# Fitting a minibinder to a TipAS antibiotic-recognition domain

How can a small helical protein cover an oily surface that is interrupted by charged and polar groups? Nonpolar side chains need close-fitting neighbors, while polar groups need partners to replace the water they lose on burial. That is the problem posed by this site on a TipAS antibiotic-recognition domain-containing protein from Paenibacillaceae.

Target sequence: MREQNEHLKQAYDFDLLESVQIDSEAMNEMASQAAVFMSEMGRALKAGVKHTDEHVFDAIRSHLAFLNQQGHSLSAADFALQTRFFLEDDFHLRMLEGQQTGLAYYLAAAADAYASS

Starting binder, 71 residues: EELEELLKGLDDEEKRLLKQFLKMFFVFALIFINNNGELDDEEIAEIFEEFDKEFEKTVVKFLEFLKRKKQ

In silico complex, binder last:
């Protein structure tokens, strides 16, 4: 499984991609935190919490802090840009809608508001 | 190929954003795999085949998105 994934990444790993060692424990931590974050956003949306609510901003802040601790160097503006792209990309949109209907749009709105605050 | 041509046209900021995007794309793929619970080898192979197809398409779309934003 991991070896198949490494093979695919090597096929597309050119000058722009740094050699990324896949550490299953680090990847599991990132995926686990991201899943918790997405679940928090989905629950907030379902409960009718505004995208500008302090608890939504706290969740975004914690998510970005965790990613940056892992070496991502992702600013609030960078995150907002990525979430805007998710609205145009079927792969990401499908995954987010599977978590909760409307999550992709809620996340983009929250990320934009957070970056502007 | 199409990806290679787009990669040649990137400035330093676009390269930075692409690296961040690729890291997040991989995280999304892992969430998708983990959220399906207990997957057998055939199901995992199908996800990786789908991931490979989506990877190149998504990267091309992201690079085009970045180009539009600069205009």
């Amino acid at each position: 499984m991991r070896e198949q994934n490494e093979h695919l990444k090597q096929a597309y790993d050119f000058d722009l991609l740094e050699s990324v060692q896949i550490d299953s424990e680090a990847m599991n931590e990132m995926a686990s935190q991201a899943a918790v974050f997405m679940s928090e956003m989905g629950r907030a949306l379902k409960a009718g919490v505004k995208h500008t609510d302090e608890h939504v901003f706290d969740a975004i802040r914690s998510h970005l802090a965790f990613l940056n601790q892992q070496g991502h160097s992702l600013s609030a503006a960078d995150f907002a840009l990525q979430t805007r792209f998710f609205l145009e990309d079927d792969f990401h949109l499908r995954m987010l809608e599977g978590q909760q209907t409307g999550l992709a749009y809620y996340l983009a709105a929250a990320a934009d508001a957070y970056a502007s605050s | 190929e199409e990806l290679e041509e787009l990669l040649k046209g990137l400035d330093d900021e676009e390269k930075r954003l692409l690296k961040q995007f690729l890291k997040m794309f991989f995280v999304f793929a892992l969430i998708f795999i983990n959220n399906n619970g207990e997957l057998d080898d055939e199901e995992i192979a199908e996800i990786f085949e789908e991931f490979d197809k989506e990877f190149e398409k998504t990267v091309v779309k992201f690079l085009e998105f970045l180009k539009r934003k600069k205009q």

All structures and effects described here are computed predictions of the interface, not measurements. Every replacement is in the binder, and each mutant is built from and compared with the running best, initially the starting design.

## The edges of the interface

What happens when Lys19, which has no steady target contact, changes to Tyr?

The predicted effect is neutral, and the starting design remains the running best. The ring rests against target Ser19, but a small polar neighbor probably offers it little surface to bury.

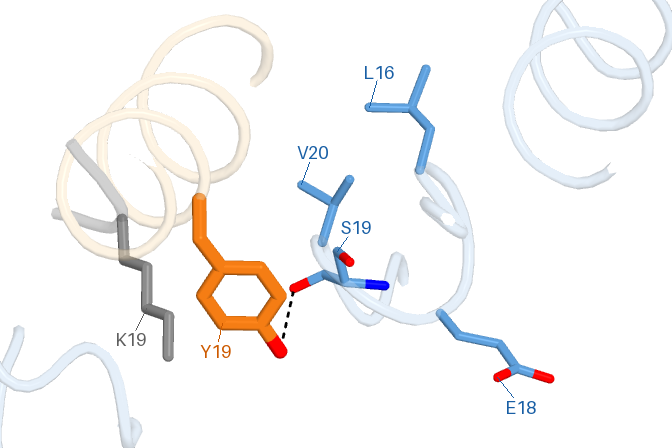
Lys19 to Tyr near target Leu16, Ser19 and Val20, with the old side chain gray, the new one orange and target residues blue. Each close-up shows one of several predicted models, with close polar atoms joined by dashes; the text counts only contacts that most of the models share.

Phe26 only grazes target Met27. How does Phe26 to Leu fare?

It makes no appreciable predicted difference and is not kept. Leucine packs against target Met1 and Leu16, so one modest hydrophobic contact seems to substitute for another.

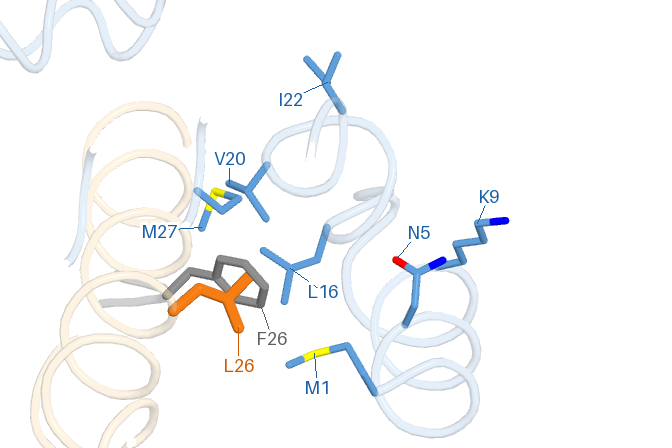
Phe26 to Leu, with target Met1, Leu16 and Met27.

Leu10 lies in a loop without a steady target partner. What does Leu10 to Arg do?

The predicted effect is negative, so leucine stays. Arginine finds no partner either. Elsewhere, binder Leu3 meets target Tyr12 and binder Phe48 leaves target Met1, but these shifts do not clearly explain the result.

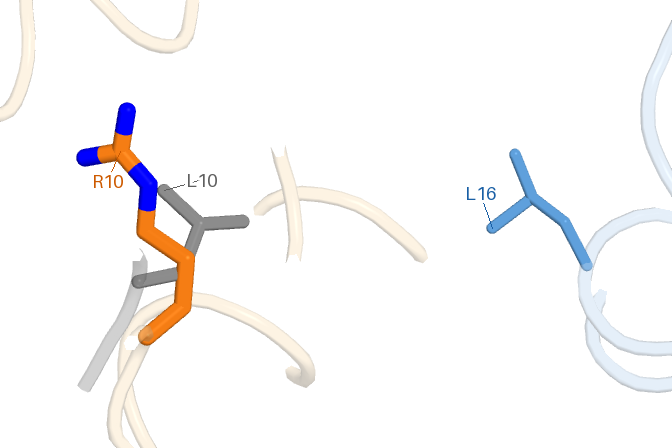
Leu10 to Arg, with target Leu16.

What follows from pairing Glu4 to Leu with Phe48 to Val? Glu4, in the first helix, has no steady contact, while Phe48, in the third, packs on target Met1.

The predicted effect is neutral, and neither is retained. Leu4 reaches target His7, whereas Val48 loses steady contact. These changes may cancel, or both may matter little.

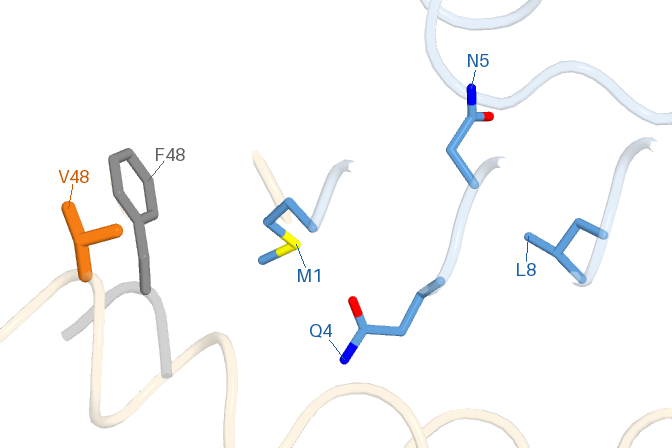
Phe48 to Val, with target Met1, Gln4, Asn5 and Leu8.

## Along the second and third helices

Binder Leu17 packs on target Asp78 and Leu81, and binder Phe62 on target Phe85. What comes of Leu17 to Asp together with Phe62 to Glu?

The predicted effect is strongly negative, and the pair is dropped. The binder can no longer be placed on the target with confidence. Putting acids against hydrophobic residues, one also beside an aspartate, is a likely cause, though their separate shares are unknown.

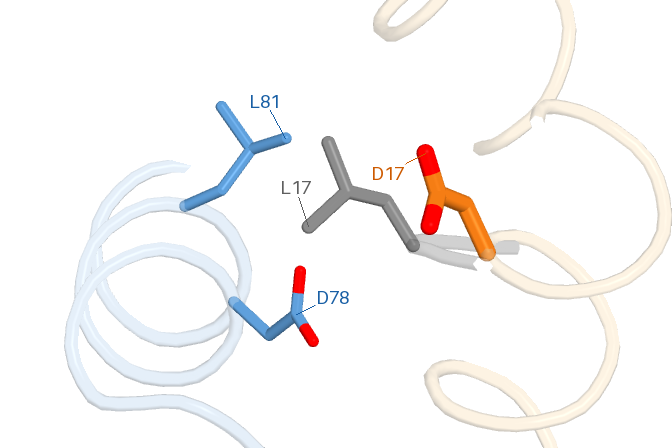
Leu17 to Asp, with target Asp78 and Leu81.

Neither Asp41 nor Asp52, both in the third helix, touches the target steadily. How do Asp41 to Thr and Asp52 to Glu fare together?

Their predicted effect is neutral, leaving the running best unchanged. Thr41 hydrogen-bonds to target Ser24, and Glu52 brushes target Gln4. Such polar contacts may offer little more than water already does.

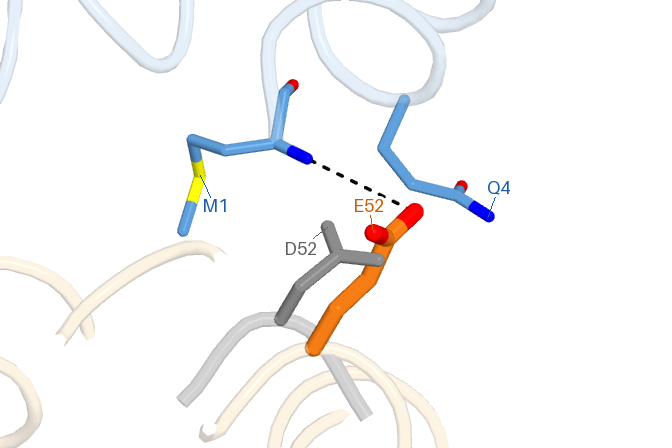
Asp52 to Glu near target Met1 and Gln4, with the old binder superimposed on the new pose.

Arg68 forms a salt bridge with target Glu88. What is the effect of Arg68 to Lys?

The prediction hardly moves, and arginine stays. Lysine keeps the charge but makes only glancing contact with the glutamate, suggesting that this particular bridge contributes little.

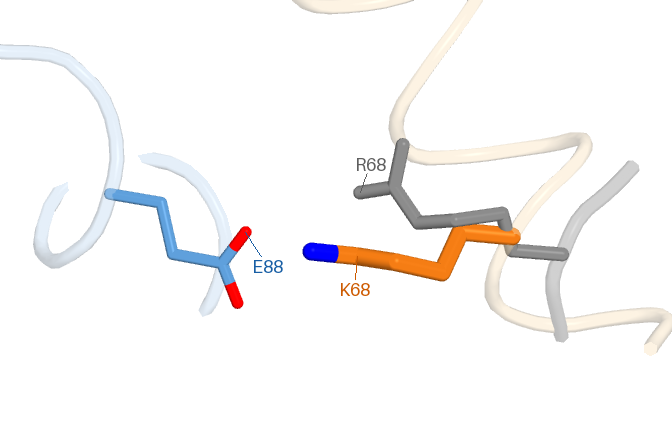
Arg68 to Lys, with target Glu88.

Binder Leu22, in the second helix, has no steady contact. What does Leu22 to Phe bring?

The predicted effect is again neutral, and it is not adopted. The ring packs on target Leu16, and binder Lys61 gains a salt bridge with target Asp90. Evidently, extra contacts need not improve a design.

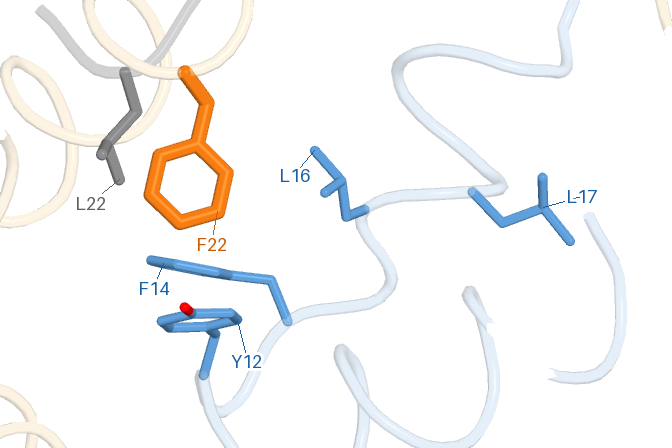
Leu22 to Phe, with target Tyr12, Phe14, Leu16 and Leu17.

## Around the target's aromatic residues

Phe25 packs on target Phe91 and His92, while Phe28 sits among target Met38, Phe86, His92, Met95 and Leu96. What happens with Phe25 to Leu plus Phe28 to Tyr?

The predicted effect is positive, and this mutant becomes the running best. Leu25 still touches target Phe91. Tyr28 packs on target Ala34, Met38, Phe86 and Met95, and hydrogen-bonds to target His63. Binder Phe21, Met24 and Ala29 also gain contacts.

Tyrosine plausibly suits this pocket by supplying both a ring for the oily walls and a hydroxyl for the histidine. The smaller leucine may let the helix settle, but neither replacement can be credited alone.

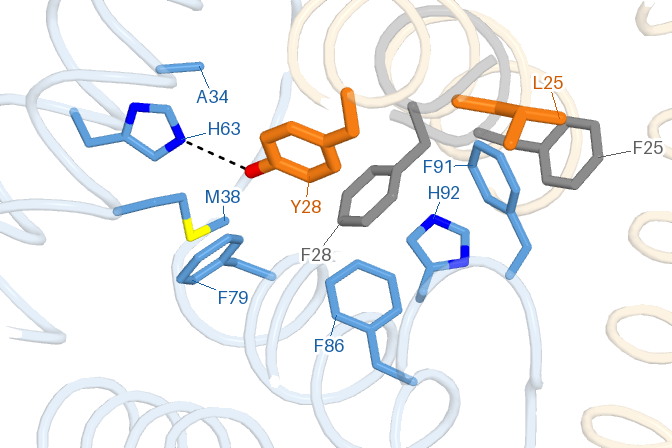
Phe28 to Tyr and Phe25 to Leu, with target Ala34, Met38, His63, Phe86, Phe91 and His92.

In the running best, Thr58 packs against target Phe85 and Asp89. How does Thr58 to Ser compare?

Its predicted effect is positive, so serine is carried forward. Ser58 hydrogen-bonds to target Asp89, as threonine does in the starting design. Binder Phe48 also meets target Met27, and binder Lys69 is no longer close to the like-charged target Arg84. Losing a methyl group may let the hydroxyl approach its partner more easily.

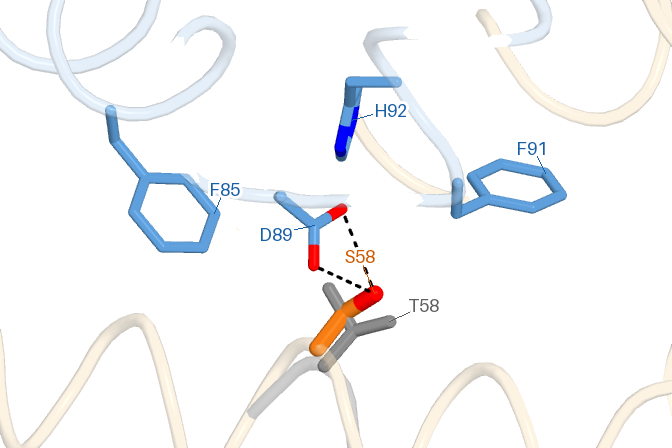
Thr58 to Ser, with target Phe85, Asp89, Phe91 and His92.

## The connecting loop and the flanking helices

Gly37, in the loop between the second and third helices, lightly touches target Asn28. What results from Gly37 to Asp?

The predicted effect is strongly negative, and glycine stays. Aspartate has no steady contact, while binder Phe21, Leu25 and Tyr28 lose their packing on target Gln82, Phe91 and Ala34, respectively. Glycine permits backbone angles that other residues resist, so an altered turn may be unsettling the second helix.

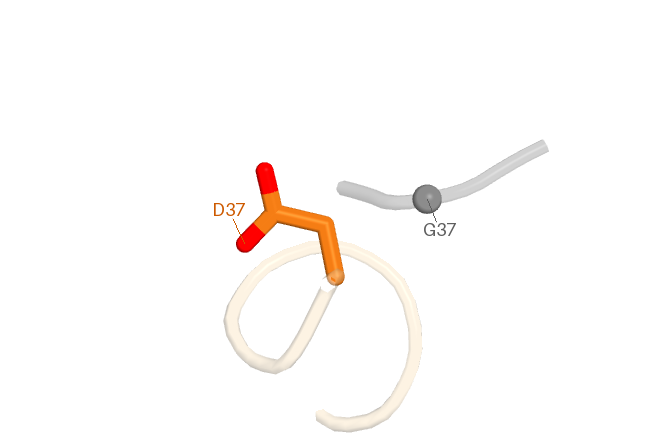
Gly37 to Asp, with the old binder superimposed on the new pose and no target residue near enough to draw.

Asp52 now just brushes target Gln4. What does Asp52 to Arg do?

Here the predicted effect is positive, giving a new running best. Arginine packs on target Leu17, and binder Phe26, Asp41 and Ile44 gain contacts with target Leu16, Ile22 and Met27, respectively. Its long, positively charged side chain may suit a hydrophobic patch near target Asp15 in a way that neither aspartate nor the earlier glutamate does.

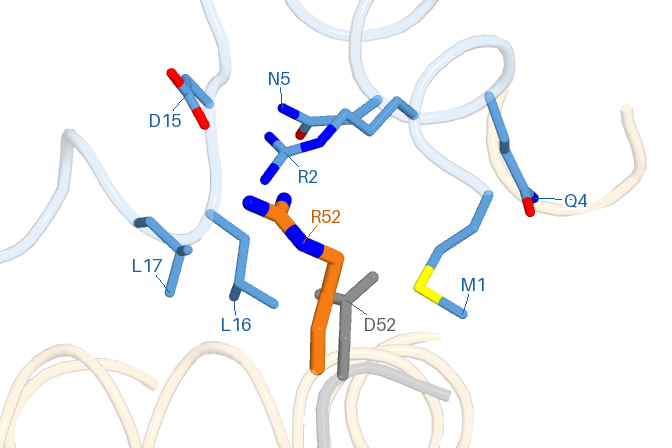
Asp52 to Arg, with target Gln4, Asp15, Leu16 and Leu17.

Phe21 lies against target Gln82, Phe85 and His92. How does Phe21 to Trp fare?

The predicted effect is large and negative, so phenylalanine remains. Tryptophan keeps target Gln82 and Phe85 but loses His92. Binder Gln20 and Met24 also lose packing, although binder Phe32 gains some. The larger ring probably fits poorly and shifts its neighbors.

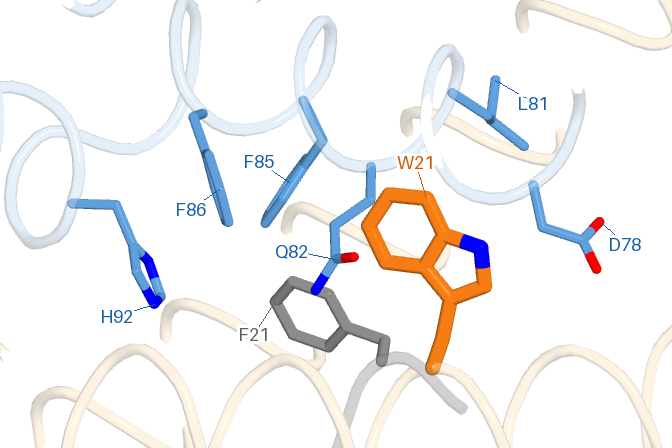
Phe21 to Trp, with target Gln82, Phe85, Phe86 and His92.

Leu18, in the same helix, has no steady target contact. What about Leu18 to Asp?

This has a strongly negative predicted effect and is discarded. Aspartate only skims target Tyr12. Binder Arg16 loses its salt bridge with target Asp78, and binder Leu17 leaves target Leu81. Leucine may support the binder's own fold, a role for which a charged residue that disfavors helices is poorly suited.

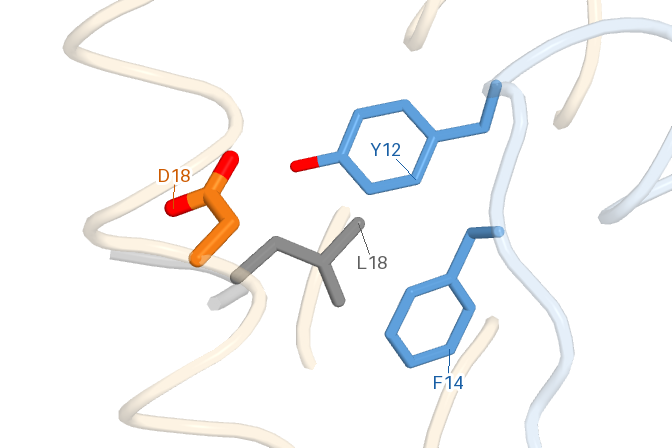
Leu18 to Asp, with target Tyr12 and Phe14.

Glu38, in the connecting loop, grazes target Asn28. What does Glu38 to Ser change?

The predicted effect is neutral, and it is not kept. Serine makes the same faint contact, suggesting that the interface depends little on this side chain.

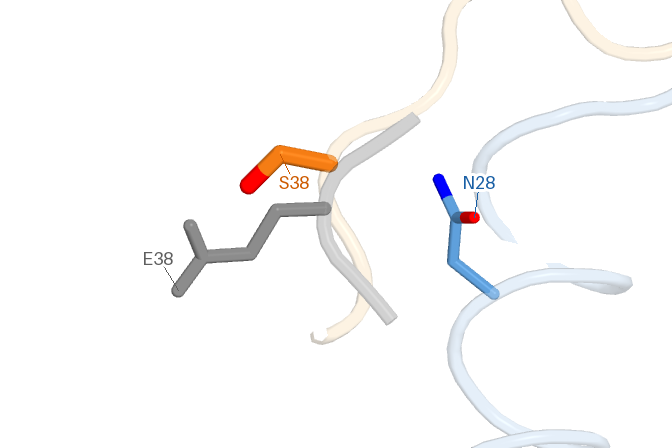
Glu38 to Ser, with target Asn28.

Ala45, in the third helix, just reaches target Ile22. How does Ala45 to Met compare?

The prediction is essentially unchanged, so alanine stays. Methionine packs on that isoleucine, but binder Gln20 loses its hydrogen bond to target Asp78, and binder Phe26 leaves target Leu16. Gain and losses may balance.

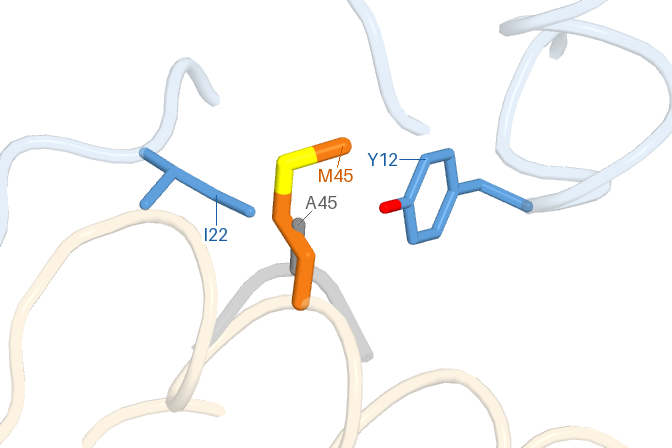
Ala45 to Met, with target Tyr12 and Ile22.

## The second helix against the target

Ile31 packs on target Ala31, Ala34 and Ala35, and Glu38 grazes target Asn28. What comes of Ile31 to Met combined with Glu38 to Asp?

The predicted effect is positive, and both enter the running best. Met31 keeps the alanines and also reaches target Met38, while Asp38 remains at the fringe. Binder Met24, Tyr28 and Phe32 gain packing too. Methionine's flexible reach is a plausible explanation, but it is never tested without the other replacement.

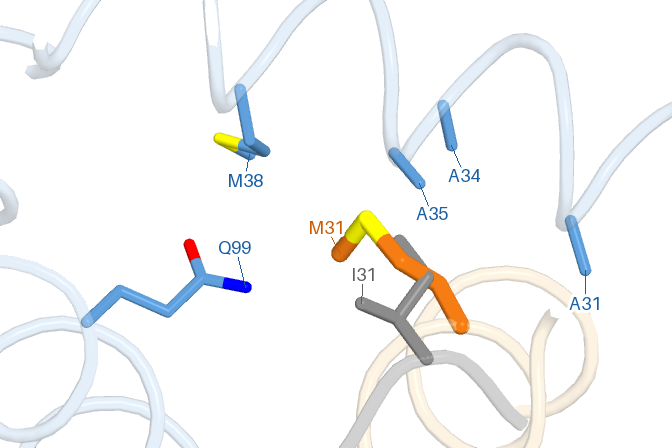
Ile31 to Met, with target Ala31, Ala34, Ala35 and Met38.

Phe21 still contacts target Gln82, Phe85 and His92. What is the effect of Phe21 to Leu?

It is predicted to be strongly negative, and the mutant is set aside. Leucine retains only target Phe85. Both leucine and tryptophan lose target His92, suggesting that this position needs phenylalanine's particular size and flat shape.

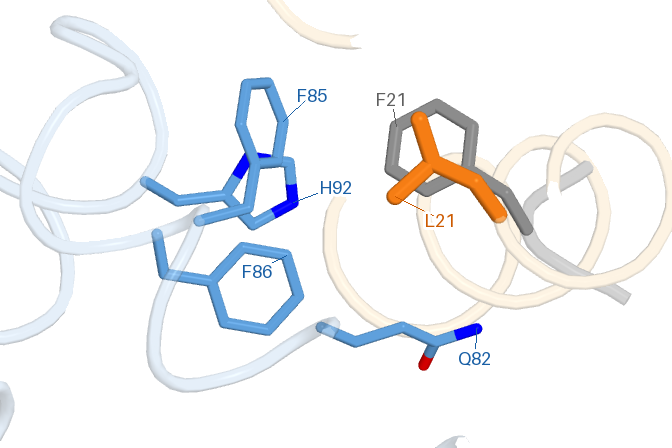
Phe21 to Leu, with target Gln82, Phe85, Phe86 and His92.

## What this target wants

The overall best carries Phe25 to Leu, Phe28 to Tyr, Ile31 to Met, Glu38 to Asp, Asp52 to Arg and Thr58 to Ser. It is predicted to be far better than the start, with a confidently modelled interface.

Final binder: EELEELLKGLDDEEKRLLKQFLKMLFVYALMFINNNGDLDDEEIAEIFEEFRKEFEKSVVKFLEFLKRKKQ

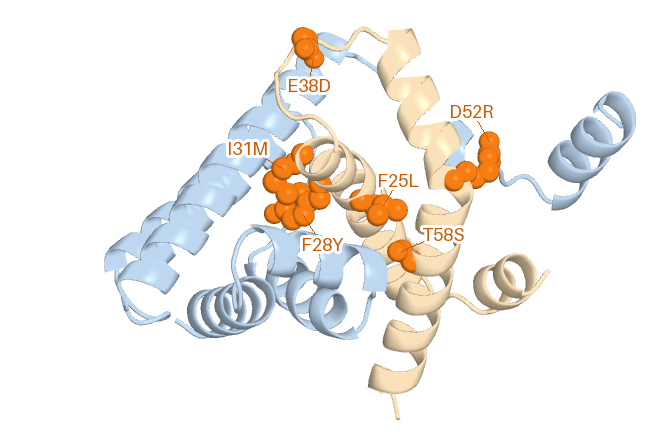
The final complex, with the target pale blue, the binder pale orange and side chains that differ from the start as orange spheres.

The predictions favor a closely fitted hydrophobic face on the binder's second helix. Phe21 spans target Gln82, Phe85 and His92, and Tyr28 combines pocket packing with a hydrogen bond to target His63. Leu25 covers target Phe91, and Met31 reaches past the target's alanines to its Met38, although both are supported only as members of pairs. Binder Met24 and Phe32 also pack extensively but are untested.

On the third helix, the predictions favor a small hydroxyl at position 58 for target Asp89. They also favor arginine at 52, which in the final model packs on target Leu17 and forms a salt bridge with target Asp15.

They argue against enlarging or shrinking binder Phe21, making binder Leu17 and Phe62 acidic together, and putting aspartate at 18 or 37 or arginine at 10. Those last three positions make little target contact, yet are best left as leucine, glycine and leucine, respectively. Simply adding a contact at the rim usually brings no predicted gain.